# A nanobody against UPF0235 protein GX804_08975

The surface in question belongs to UPF0235 protein GX804_08975, from a Lentisphaerota bacterium. It is mostly loop, rich in glycine and small hydrophobic residues, with charged side chains and a phenylalanine on adjoining helices. All structures and effects on binding described here are computer predictions, not laboratory measurements.

Target sequence: MSAVDYSKYIRASGDGVRIAVHVVPRASRTELCGTYGEDSLKVRLRAPPVDGKANKELARFISKTLGVASRDVQLVSGMLGRDKVVHVSGVSSDFAAAKLESVSK

Starting nanobody: QVQLQESGGGLVQAGGSLRLSCAASERTSSYVAMGWFRQGPGKEREFAAAIRWSSGSTYYADSVKGRFTISRDNDKNTVYLQMNSLKPDDTAVYYCAALNAVGADYAEQEKNVAYWGQGTQVTVSS

Modelled complex:
């Protein structure tokens, strides 16, 4: 069966993970929408792509999805672009993959 | 399969101290933190403290903050809970836990436990 393997987009890093995402801002709601290309998860964001608002909305979505504090979510690359890497502290890669899979359509 | 072995429980007078230890049989990527939950008589099991294995960052429930200190020894795959200024309300079975995440909502933290210890009784007499 062709279920998306979210573990391909999530790399273990210390006591946390790095997650590759492609963001689509100005969406009507924030949601994980499967994959983008071969290397990223696609995340639609209910936020404009200006003044760090999309970055803040992405971090909020990731922290709520994984159930971690906002301080445990950092954007580590792609501050100005749509292709981003997010670091989440205090989660295993299996945990992160399972949680992201559970909320994706 | 990770096995967790607790030690250090016992009977102590109010105001006293105890140190709990918990050794993990192996370090695996299936957990990122170790910590302690406790269940007092007639109460639900609650989160007490955790420490992230890699960074050493610590987390404490409000009821124990300032009195309990969690630490780790990476070489021995062991965590310790130093419990000072003990009160009768600290009487509980203390369970070591290995967590696959440290969540922000401590009331829901039990859902993040990958492996449990058998528990060790701590009894604080007045």
């Amino acid at each position: 069966m062709s279920a998306v393997d979210y573990s391909k987009y999530i790399r273990a890093s210390g006591d946390g993970v790095r997650i590759a995402v492609h963001v689509v801002p100005r969406a009507s709601r924030t949601e994980l929408c499967g994959t983008y290309g071969e290397d990223s998860l696609k995340v639609r964001l209910r936020a404009p792509p200006v003044d760090g608002k999309a970055n803040k909305e992405l971090a909020r979505f990731i922290s709520k999805t994984l159930g971690v504090a906002s301080r445990d979510v950092q954007l580590v690359s792609g501050m100005l672009g749509r292709d981003k890497v997010v670091h989440v502290s205090g989660v295993s890669s299996d945990f992160a993959a399972a949680k992201l899979e559970s909320v994706s359509k | 399969q990770v096995q967790l072995q607790e030690s250090g429980g016992g009977l102590v007078q109010a105001g006293g101290s105890l140190r709990l230890s918990c050794a993990a049989s192996e370090r695996t990527s299936s957990y990122v933190a170790m910590g302690w939950f406790r269940q007092g008589p007639g109460k639900e099991r609650e989160f007490a403290a955790a420490i992230r294995w890699s960074s050493g960052s610590t987390y404490y429930a409000d009821s124990v903050k300032g009195r309990f200190t969690i630490s780790r020894d990476n070489d021995k795959n062991t965590v310790y809970l130093q419990m000072n200024s003990l009160k009768p309300d600290d009487t509980a079975v203390y369970y070591c836990a290995a967590l696959n995440a440290v969540g922000a909502d401590y009331a829901e933290q039990e859902k993040n436990v990958a492996y449990w210890g058998q528990g060790t009784q701590v009894t604080v007499s007045s």

Numbering runs sequentially along each chain and follows no antibody scheme. Each round mutates the template, the best design so far, and is compared with it. Mutations are always in the binder, mainly in its recognition loops, CDR1, CDR2 and CDR3.

## The CDR loops

Round 1 is p.Ser29Val/p.Ala101Gly/p.Gly103Asn, in CDR1 and CDR3. The starting nanobody cannot be placed reliably on the target, so the old residues have no known partners. The variant ranks worse. Its placement is also uncertain, leaving no contacts to explain the drop.

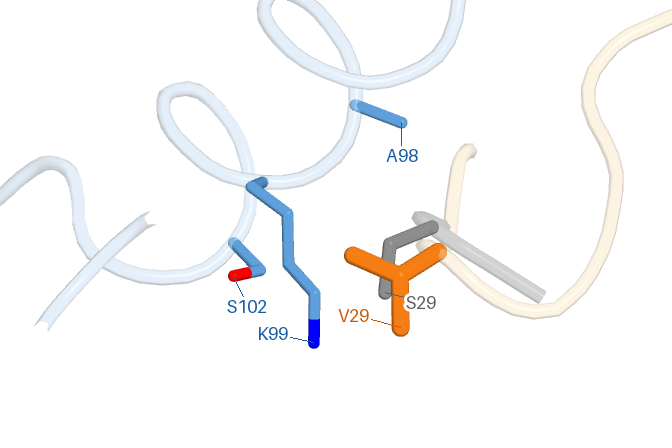
p.Ser29Val near target Ala98, Lys99 and Ser102, with the old binder laid onto the new pose; in close-ups the old side chain is gray, the new one orange and target residues blue. Throughout, dashed lines are the polar contacts of just the one model drawn; some don't hold up in repeat predictions, and the text doesn't count them.

Round 2, p.Val32Arg, replaces a small hydrophobic CDR1 residue with a long, positive one. Computed binding goes down, and no dependable pose emerges.

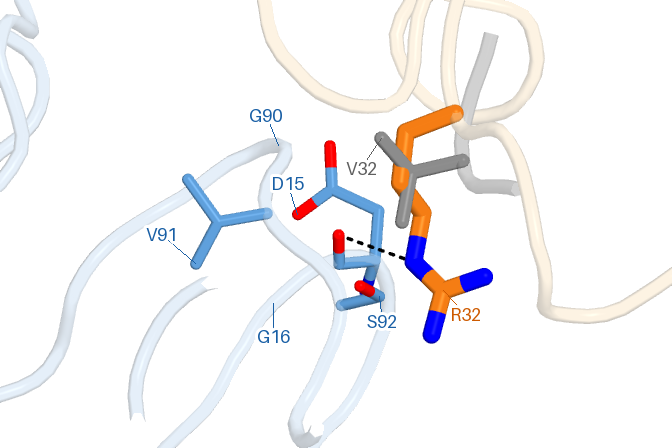
p.Val32Arg with target Asp15, Gly90, Val91 and Ser92.

In round 3, p.Asn100Thr exchanges a CDR3 amide for a branched side chain bearing a hydroxyl. This is predicted to be damaging, and the complex remains undefined.

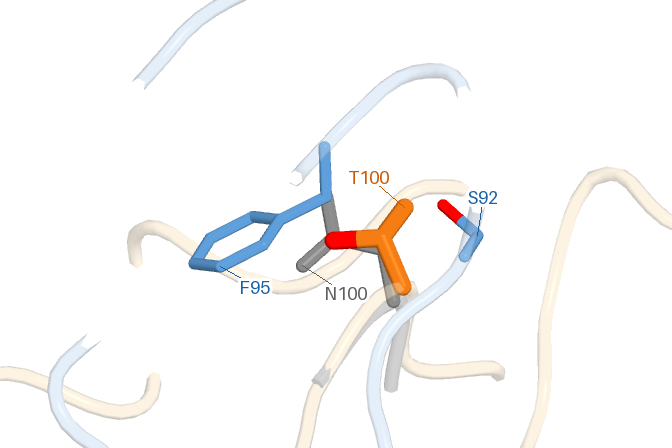
p.Asn100Thr with target Ser92 and Phe95.

Round 4 enlarges CDR3 side chains through p.Asn100Trp/p.Ala101Gln/p.Ala104Trp. The design ranks worse. Tryptophan can bury a large surface, but these find no reliable site.

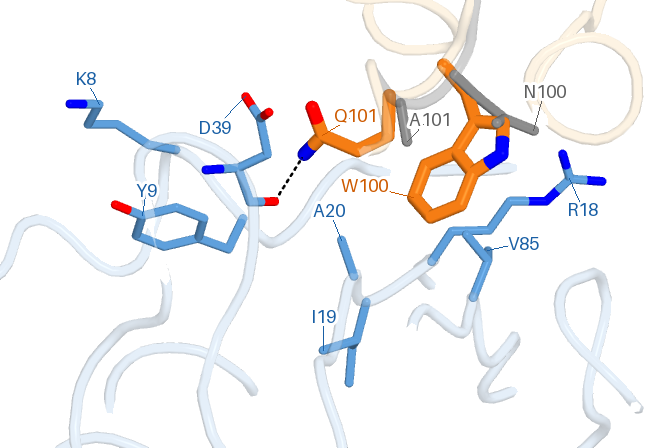
p.Asn100Trp/p.Ala101Gln near target Lys8, Tyr9, Arg18 and Asp39, with the old binder laid onto the new pose.

Round 5, p.Ser30Gly/p.Tyr59Pro/p.Gly103Arg, alters backbone freedom in every CDR and adds a positive charge. Computed binding falls, again without a trustworthy pose to show why.

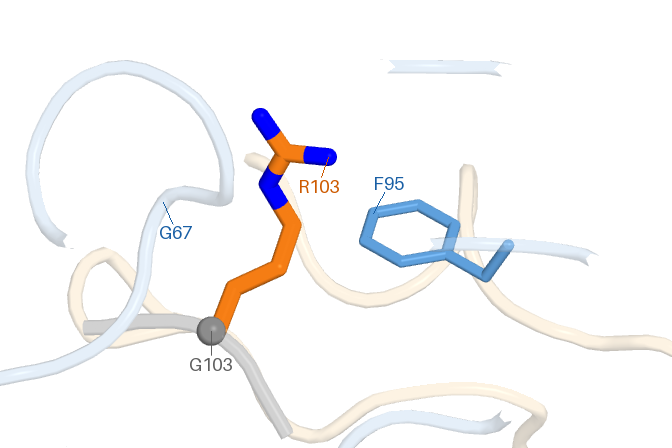
p.Gly103Arg with target Gly67 and Phe95.

Round 6 combines a slightly larger CDR1 side chain with a more flexible CDR3 position: p.Val32Ile/p.Asn112Gly. It ranks worse, and its contacts cannot be assigned.

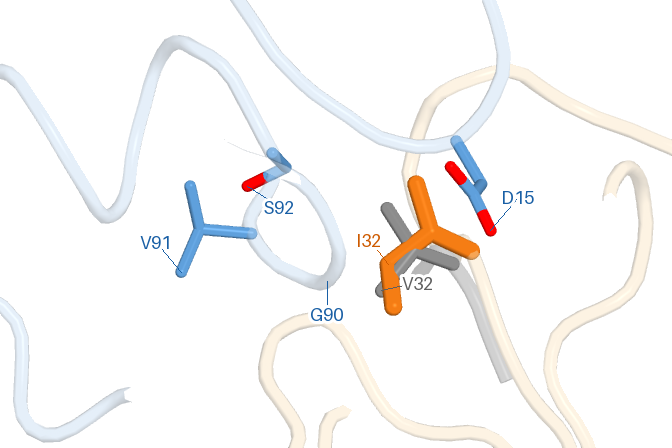
p.Val32Ile with target Asp15, Gly90, Val91 and Ser92.

In round 7, p.Ala101Ile/p.Ala104Tyr replaces CDR3 methyl groups with branched and aromatic bulk. The pair is predicted to be damaging. Placement is still unresolved, and the starting sequence remains the template.

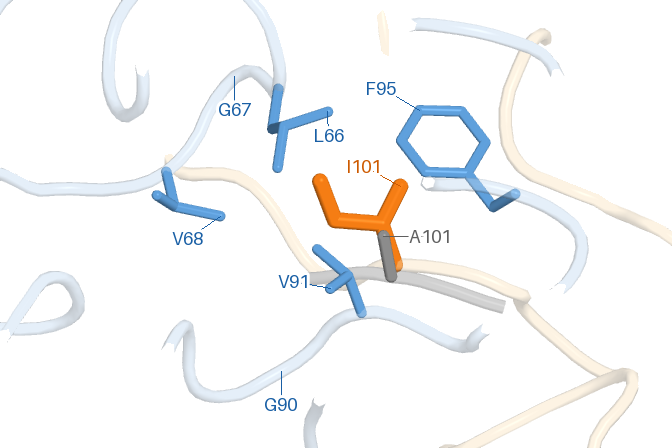
p.Ala101Ile with target Leu66, Val68, Val91 and Phe95.

Round 8 changes one residue in each CDR, none with established partners: p.Ala33Gly/p.Ser54Asn/p.Asn100Thr. Computed binding goes up, and this becomes the template. A defined pose appears. Binder Asn54 hydrogen-bonds to the backbone of target Gly14 and rests against Asp15. Binder Thr100 forms a main-chain hydrogen bond with target Ser92 and touches Phe95, while binder Gly33 has no lasting partner. Since p.Asn100Thr alone ranks worse in round 3, the gain seems to need at least one of its companions.

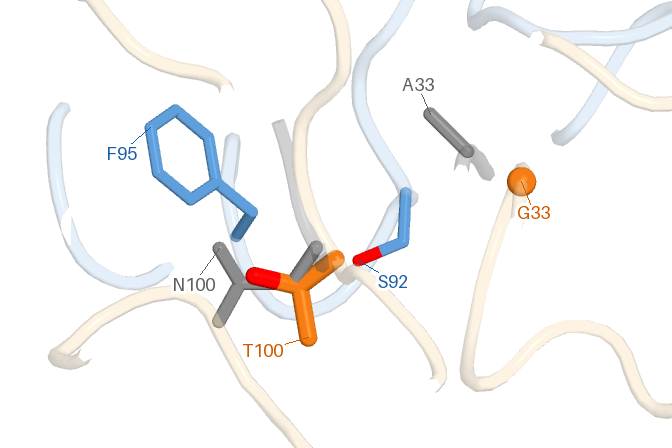
p.Asn100Thr/p.Ala33Gly with target Ser92 and Phe95.

## The target's Gly90–Ser92 loop and its neighbors

Round 9 is p.Val32Leu/p.Asn54His/p.Thr100Ile. In the template, binder Val32 lies across target Gly90, Val91 and Ser92, Asn54 holds the target's Gly14–Asp15 loop, and Thr100 meets target Ser92 and Phe95. The variant ranks far worse and loses the defined pose. Larger side chains may crowd these close approaches, but no single mutation can be blamed.

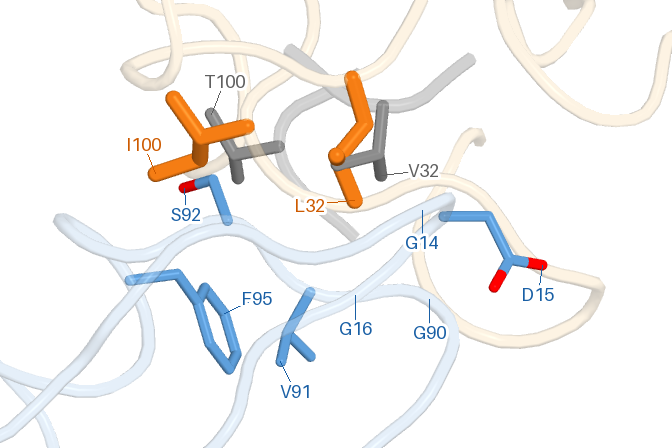
p.Val32Leu/p.Thr100Ile with target Gly90, Val91, Ser92 and Phe95.

Round 10 introduces p.Arg52Tyr/p.Ser55Arg/p.Thr100Met. In CDR2, Arg52 forms a salt bridge with target Asp72 and contacts Asp15, Ser89 and Gly90, while binder Ser55 hydrogen-bonds to target Asp15. Thr100 again starts beside target Ser92 and Phe95. Computed binding drops sharply, and placement becomes unreliable. An arginine at 55 might look well suited to the nearby aspartate, but no dependable pairing appears in this combination.

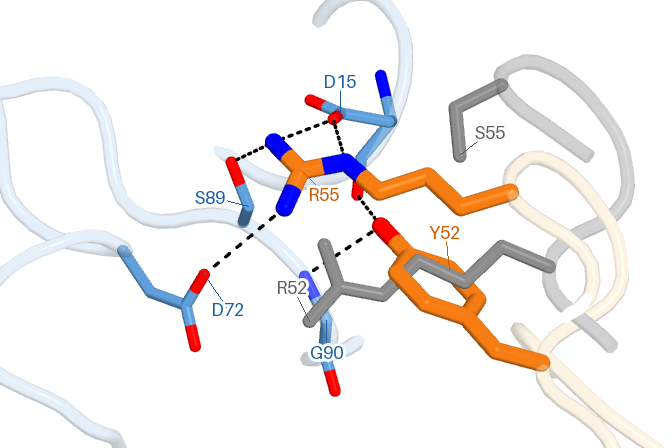
p.Arg52Tyr/p.Ser55Arg with target Asp15, Asp72, Ser89 and Gly90.

Round 11, p.Val32Leu/p.Thr100Phe/p.Val102Pro, changes residues lining the target's Gly90–Ser92 loop. Besides the contacts of Val32 and Thr100, binder Val102 makes a main-chain hydrogen bond with target Gly90. The set is predicted to be severely damaging, and the pose is lost. Proline has no backbone NH and restricts the chain's shape, so it could break this pairing, although the added bulk at 32 and 100 is also suspect.

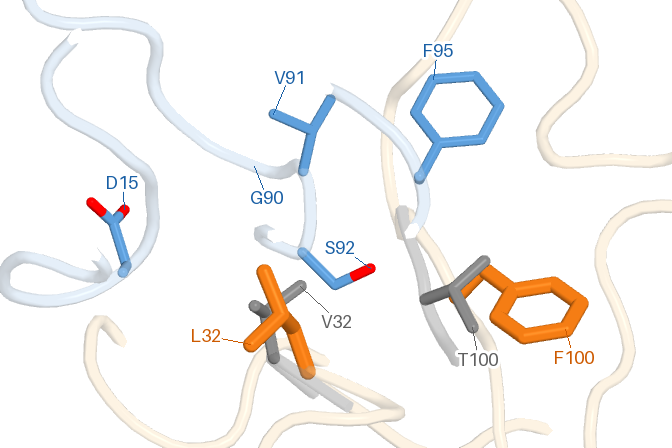
p.Val32Leu/p.Thr100Phe with target Gly90, Val91, Ser92 and Phe95.

## CDR2 and the target's Asp15 and Asp72

Round 12 is p.Arg52Phe/p.Ala104Leu/p.Tyr106Pro. Binder Arg52 pairs with target Asp72, and Ala104 has no consistent partner. Binder Tyr106 leans on target Gly67 and Val68 and also hydrogen-bonds to Asp72. The design ranks much worse, with no reliable pose. Removing both of these partners of Asp72 may matter, as may a proline in CDR3; the effects cannot be separated.

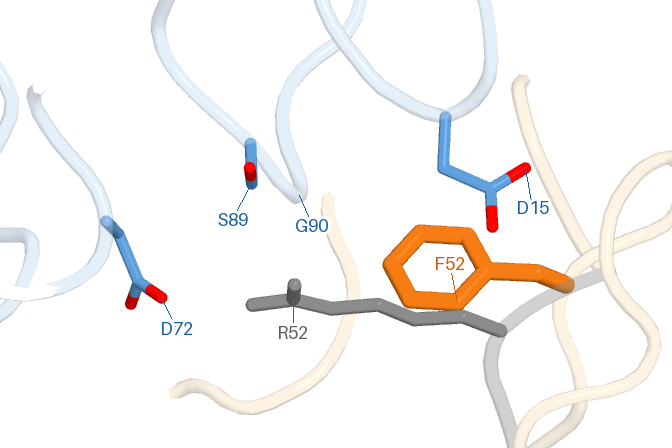
p.Arg52Phe with target Asp15, Asp72, Ser89 and Gly90.

Round 13, p.Arg52Leu/p.Gln109Met, replaces the same salt-bridging arginine, along with a CDR3 glutamine that makes no regular target contact. Computed binding goes up greatly, and both mutations enter the template. Leu52 keeps contact with target Asp15 and Gly90 without the salt bridge, and Met109 stays off the target. Elsewhere, binder Ala101 now touches target Val91, and binder Ala104 gains a main-chain hydrogen bond with target Gly67 and contact with Val68. Binder Lys111 also leaves the vicinity of the like-charged target Lys99.

A compact leucine may let CDR3 settle closer, or Met109 may reshape that loop from within. Neither mutation is tested alone, but the salt bridge is evidently dispensable in this model.

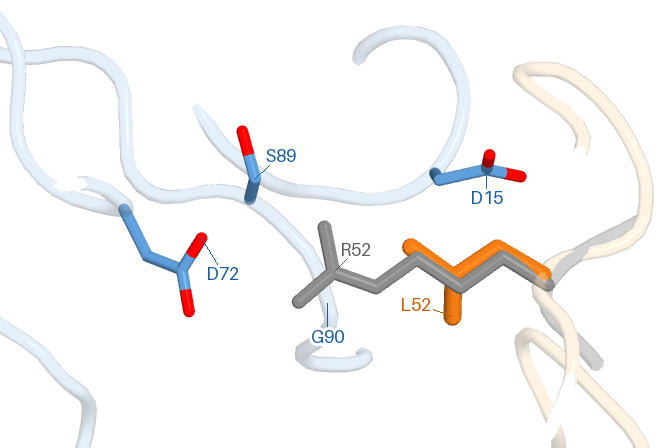
p.Arg52Leu with target Asp15, Asp72, Ser89 and Gly90.

Round 14 tests p.Ser55Gly alone. Binder Ser55 hydrogen-bonds to target Asp15 through both side chain and backbone. The mutation is predicted to be advantageous and is carried forward. Gly55 has no persistent target contact, and target Asp15 also loses its contact with binder Val32 and its bond to the backbone of binder Asn54. These losses do not explain the gain. Possibly glycine relaxes the CDR2 turn, while bonds to an exposed aspartate, which water can satisfy, are worth little.

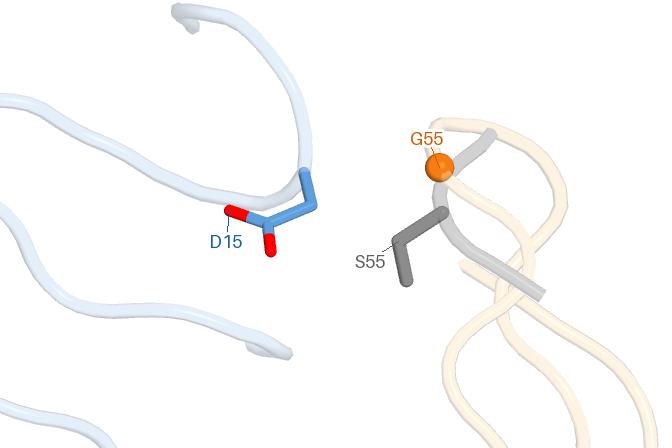
p.Ser55Gly with target Asp15.

Round 15 is p.Leu52Ile/p.Asn54Gly/p.Asn112Met. Binder Leu52 touches target Asp15 and Gly90, Asn54 sits against the target's Gly14–Asp15 loop and bonds to its backbone, and Asn112 only grazes target Phe95. The variant ranks far worse. Ile52 keeps the same partners, Met112 rests on target Phe95, and binder Thr100 gains a backbone hydrogen bond to target Ser92. Gly54, however, hardly reaches its loop. Losing the asparagine's hold is a plausible cause, though it is not isolated.

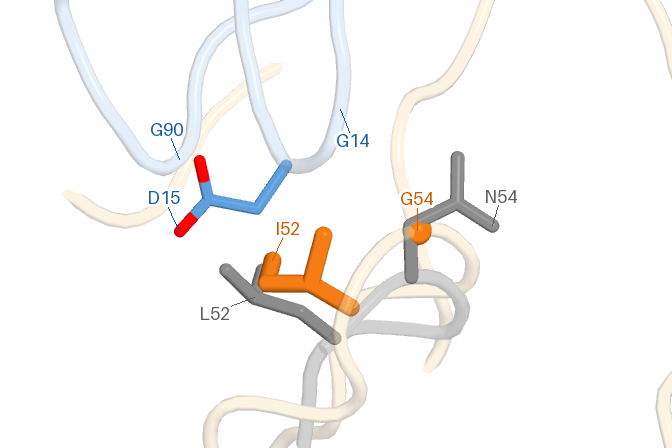
p.Leu52Ile/p.Asn54Gly with target Gly14, Asp15 and Gly90.

## CDR3 and the target's Val68, Val91 and Phe95

Round 16 makes p.Tyr59Arg/p.Ala101Leu. Binder Tyr59 brushes target Arg71 and Asp72, while Ala101 nestles against target Val91 and Phe95. Computed binding goes down steeply. Arg59 forms a salt bridge with target Asp72 but approaches the positive Arg71, and binder Glu108 gains a salt bridge with target Lys99. Leu101 keeps target Phe95 but loses Val91, and binder Ala104 loses contact with target Val68 and Ala69. The leucine may prop CDR3 away from the surface, at a cost the new ion pairs do not repay. Repulsion at 59 may also contribute.

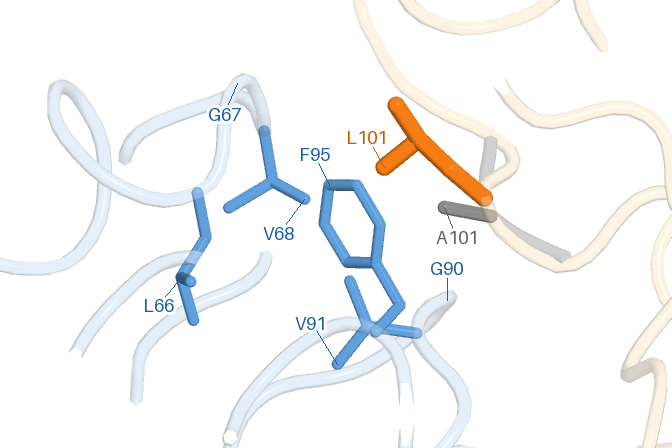
p.Ala101Leu with target Leu66, Val68, Val91 and Phe95.

Round 17, p.Ala101Ile, changes only the alanine lying against target Val91 and Phe95. It is predicted to be highly damaging, and the binder can no longer be placed with confidence. Isoleucine suits hydrophobic neighbors chemically, so the likely problem is shape: the space seems to fit a methyl group and little more. This agrees with the leucine of round 16.

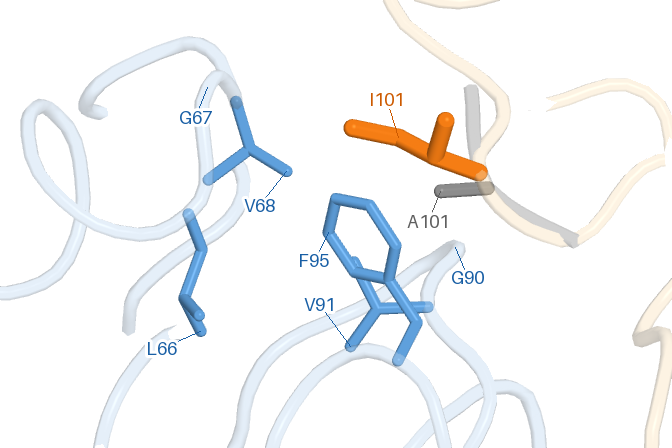
p.Ala101Ile with target Leu66, Val68, Val91 and Phe95.

## What this surface asks of a binder

The best design is the template from round 14, carrying p.Ala33Gly/p.Arg52Leu/p.Ser54Asn/p.Ser55Gly/p.Asn100Thr/p.Gln109Met. It ranks far better than the start, and its predicted interface is confident.

Final nanobody: QVQLQESGGGLVQAGGSLRLSCAASERTSSYVGMGWFRQGPGKEREFAAAILWNGGSTYYADSVKGRFTISRDNDKNTVYLQMNSLKPDDTAVYYCAALTAVGADYAEMEKNVAYWGQGTQVTVSS

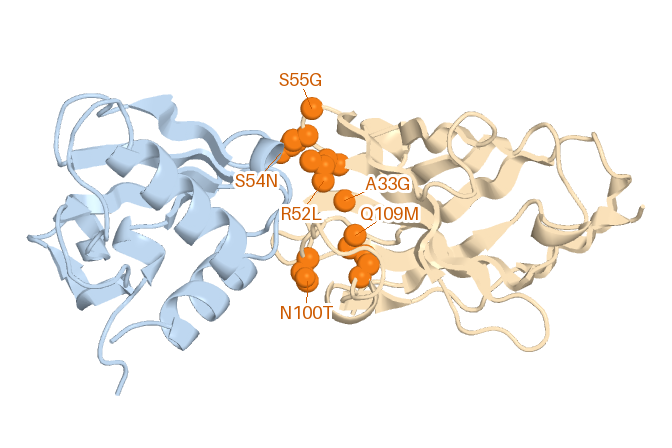
The whole final complex, with the target pale blue, the binder pale orange and side chains that differ from the start as orange spheres.

The predictions favor a CDR3 that lies close enough to pair backbone with backbone: binder Thr100 with target Ser92, Val102 with Gly90, and Ala104 with Gly67. Modest side chains appear to allow this. The clearest case is binder Ala101, against target Val91 and Phe95, while binder Ala104 similarly covers target Val68 and Ala69.

In CDR1, the predictions favor a compact valine at 32 over the target's Gly90–Ser92 loop. In CDR2, they favor leucine at 52 beside target Asp15 and Gly90, asparagine at 54 to bond with the target Gly14 backbone, and glycine at 55.

They argue most directly against bulk at 101. With less certainty, because these mutations come in combination, they disfavor larger residues at 32 and 100, aromatics at 52, loss of Asn54, and proline at 102 or 106. Added salt bridges are no guarantee of better computed binding here, and the predictions favor a close fit to the target's loops over pairing with its charges.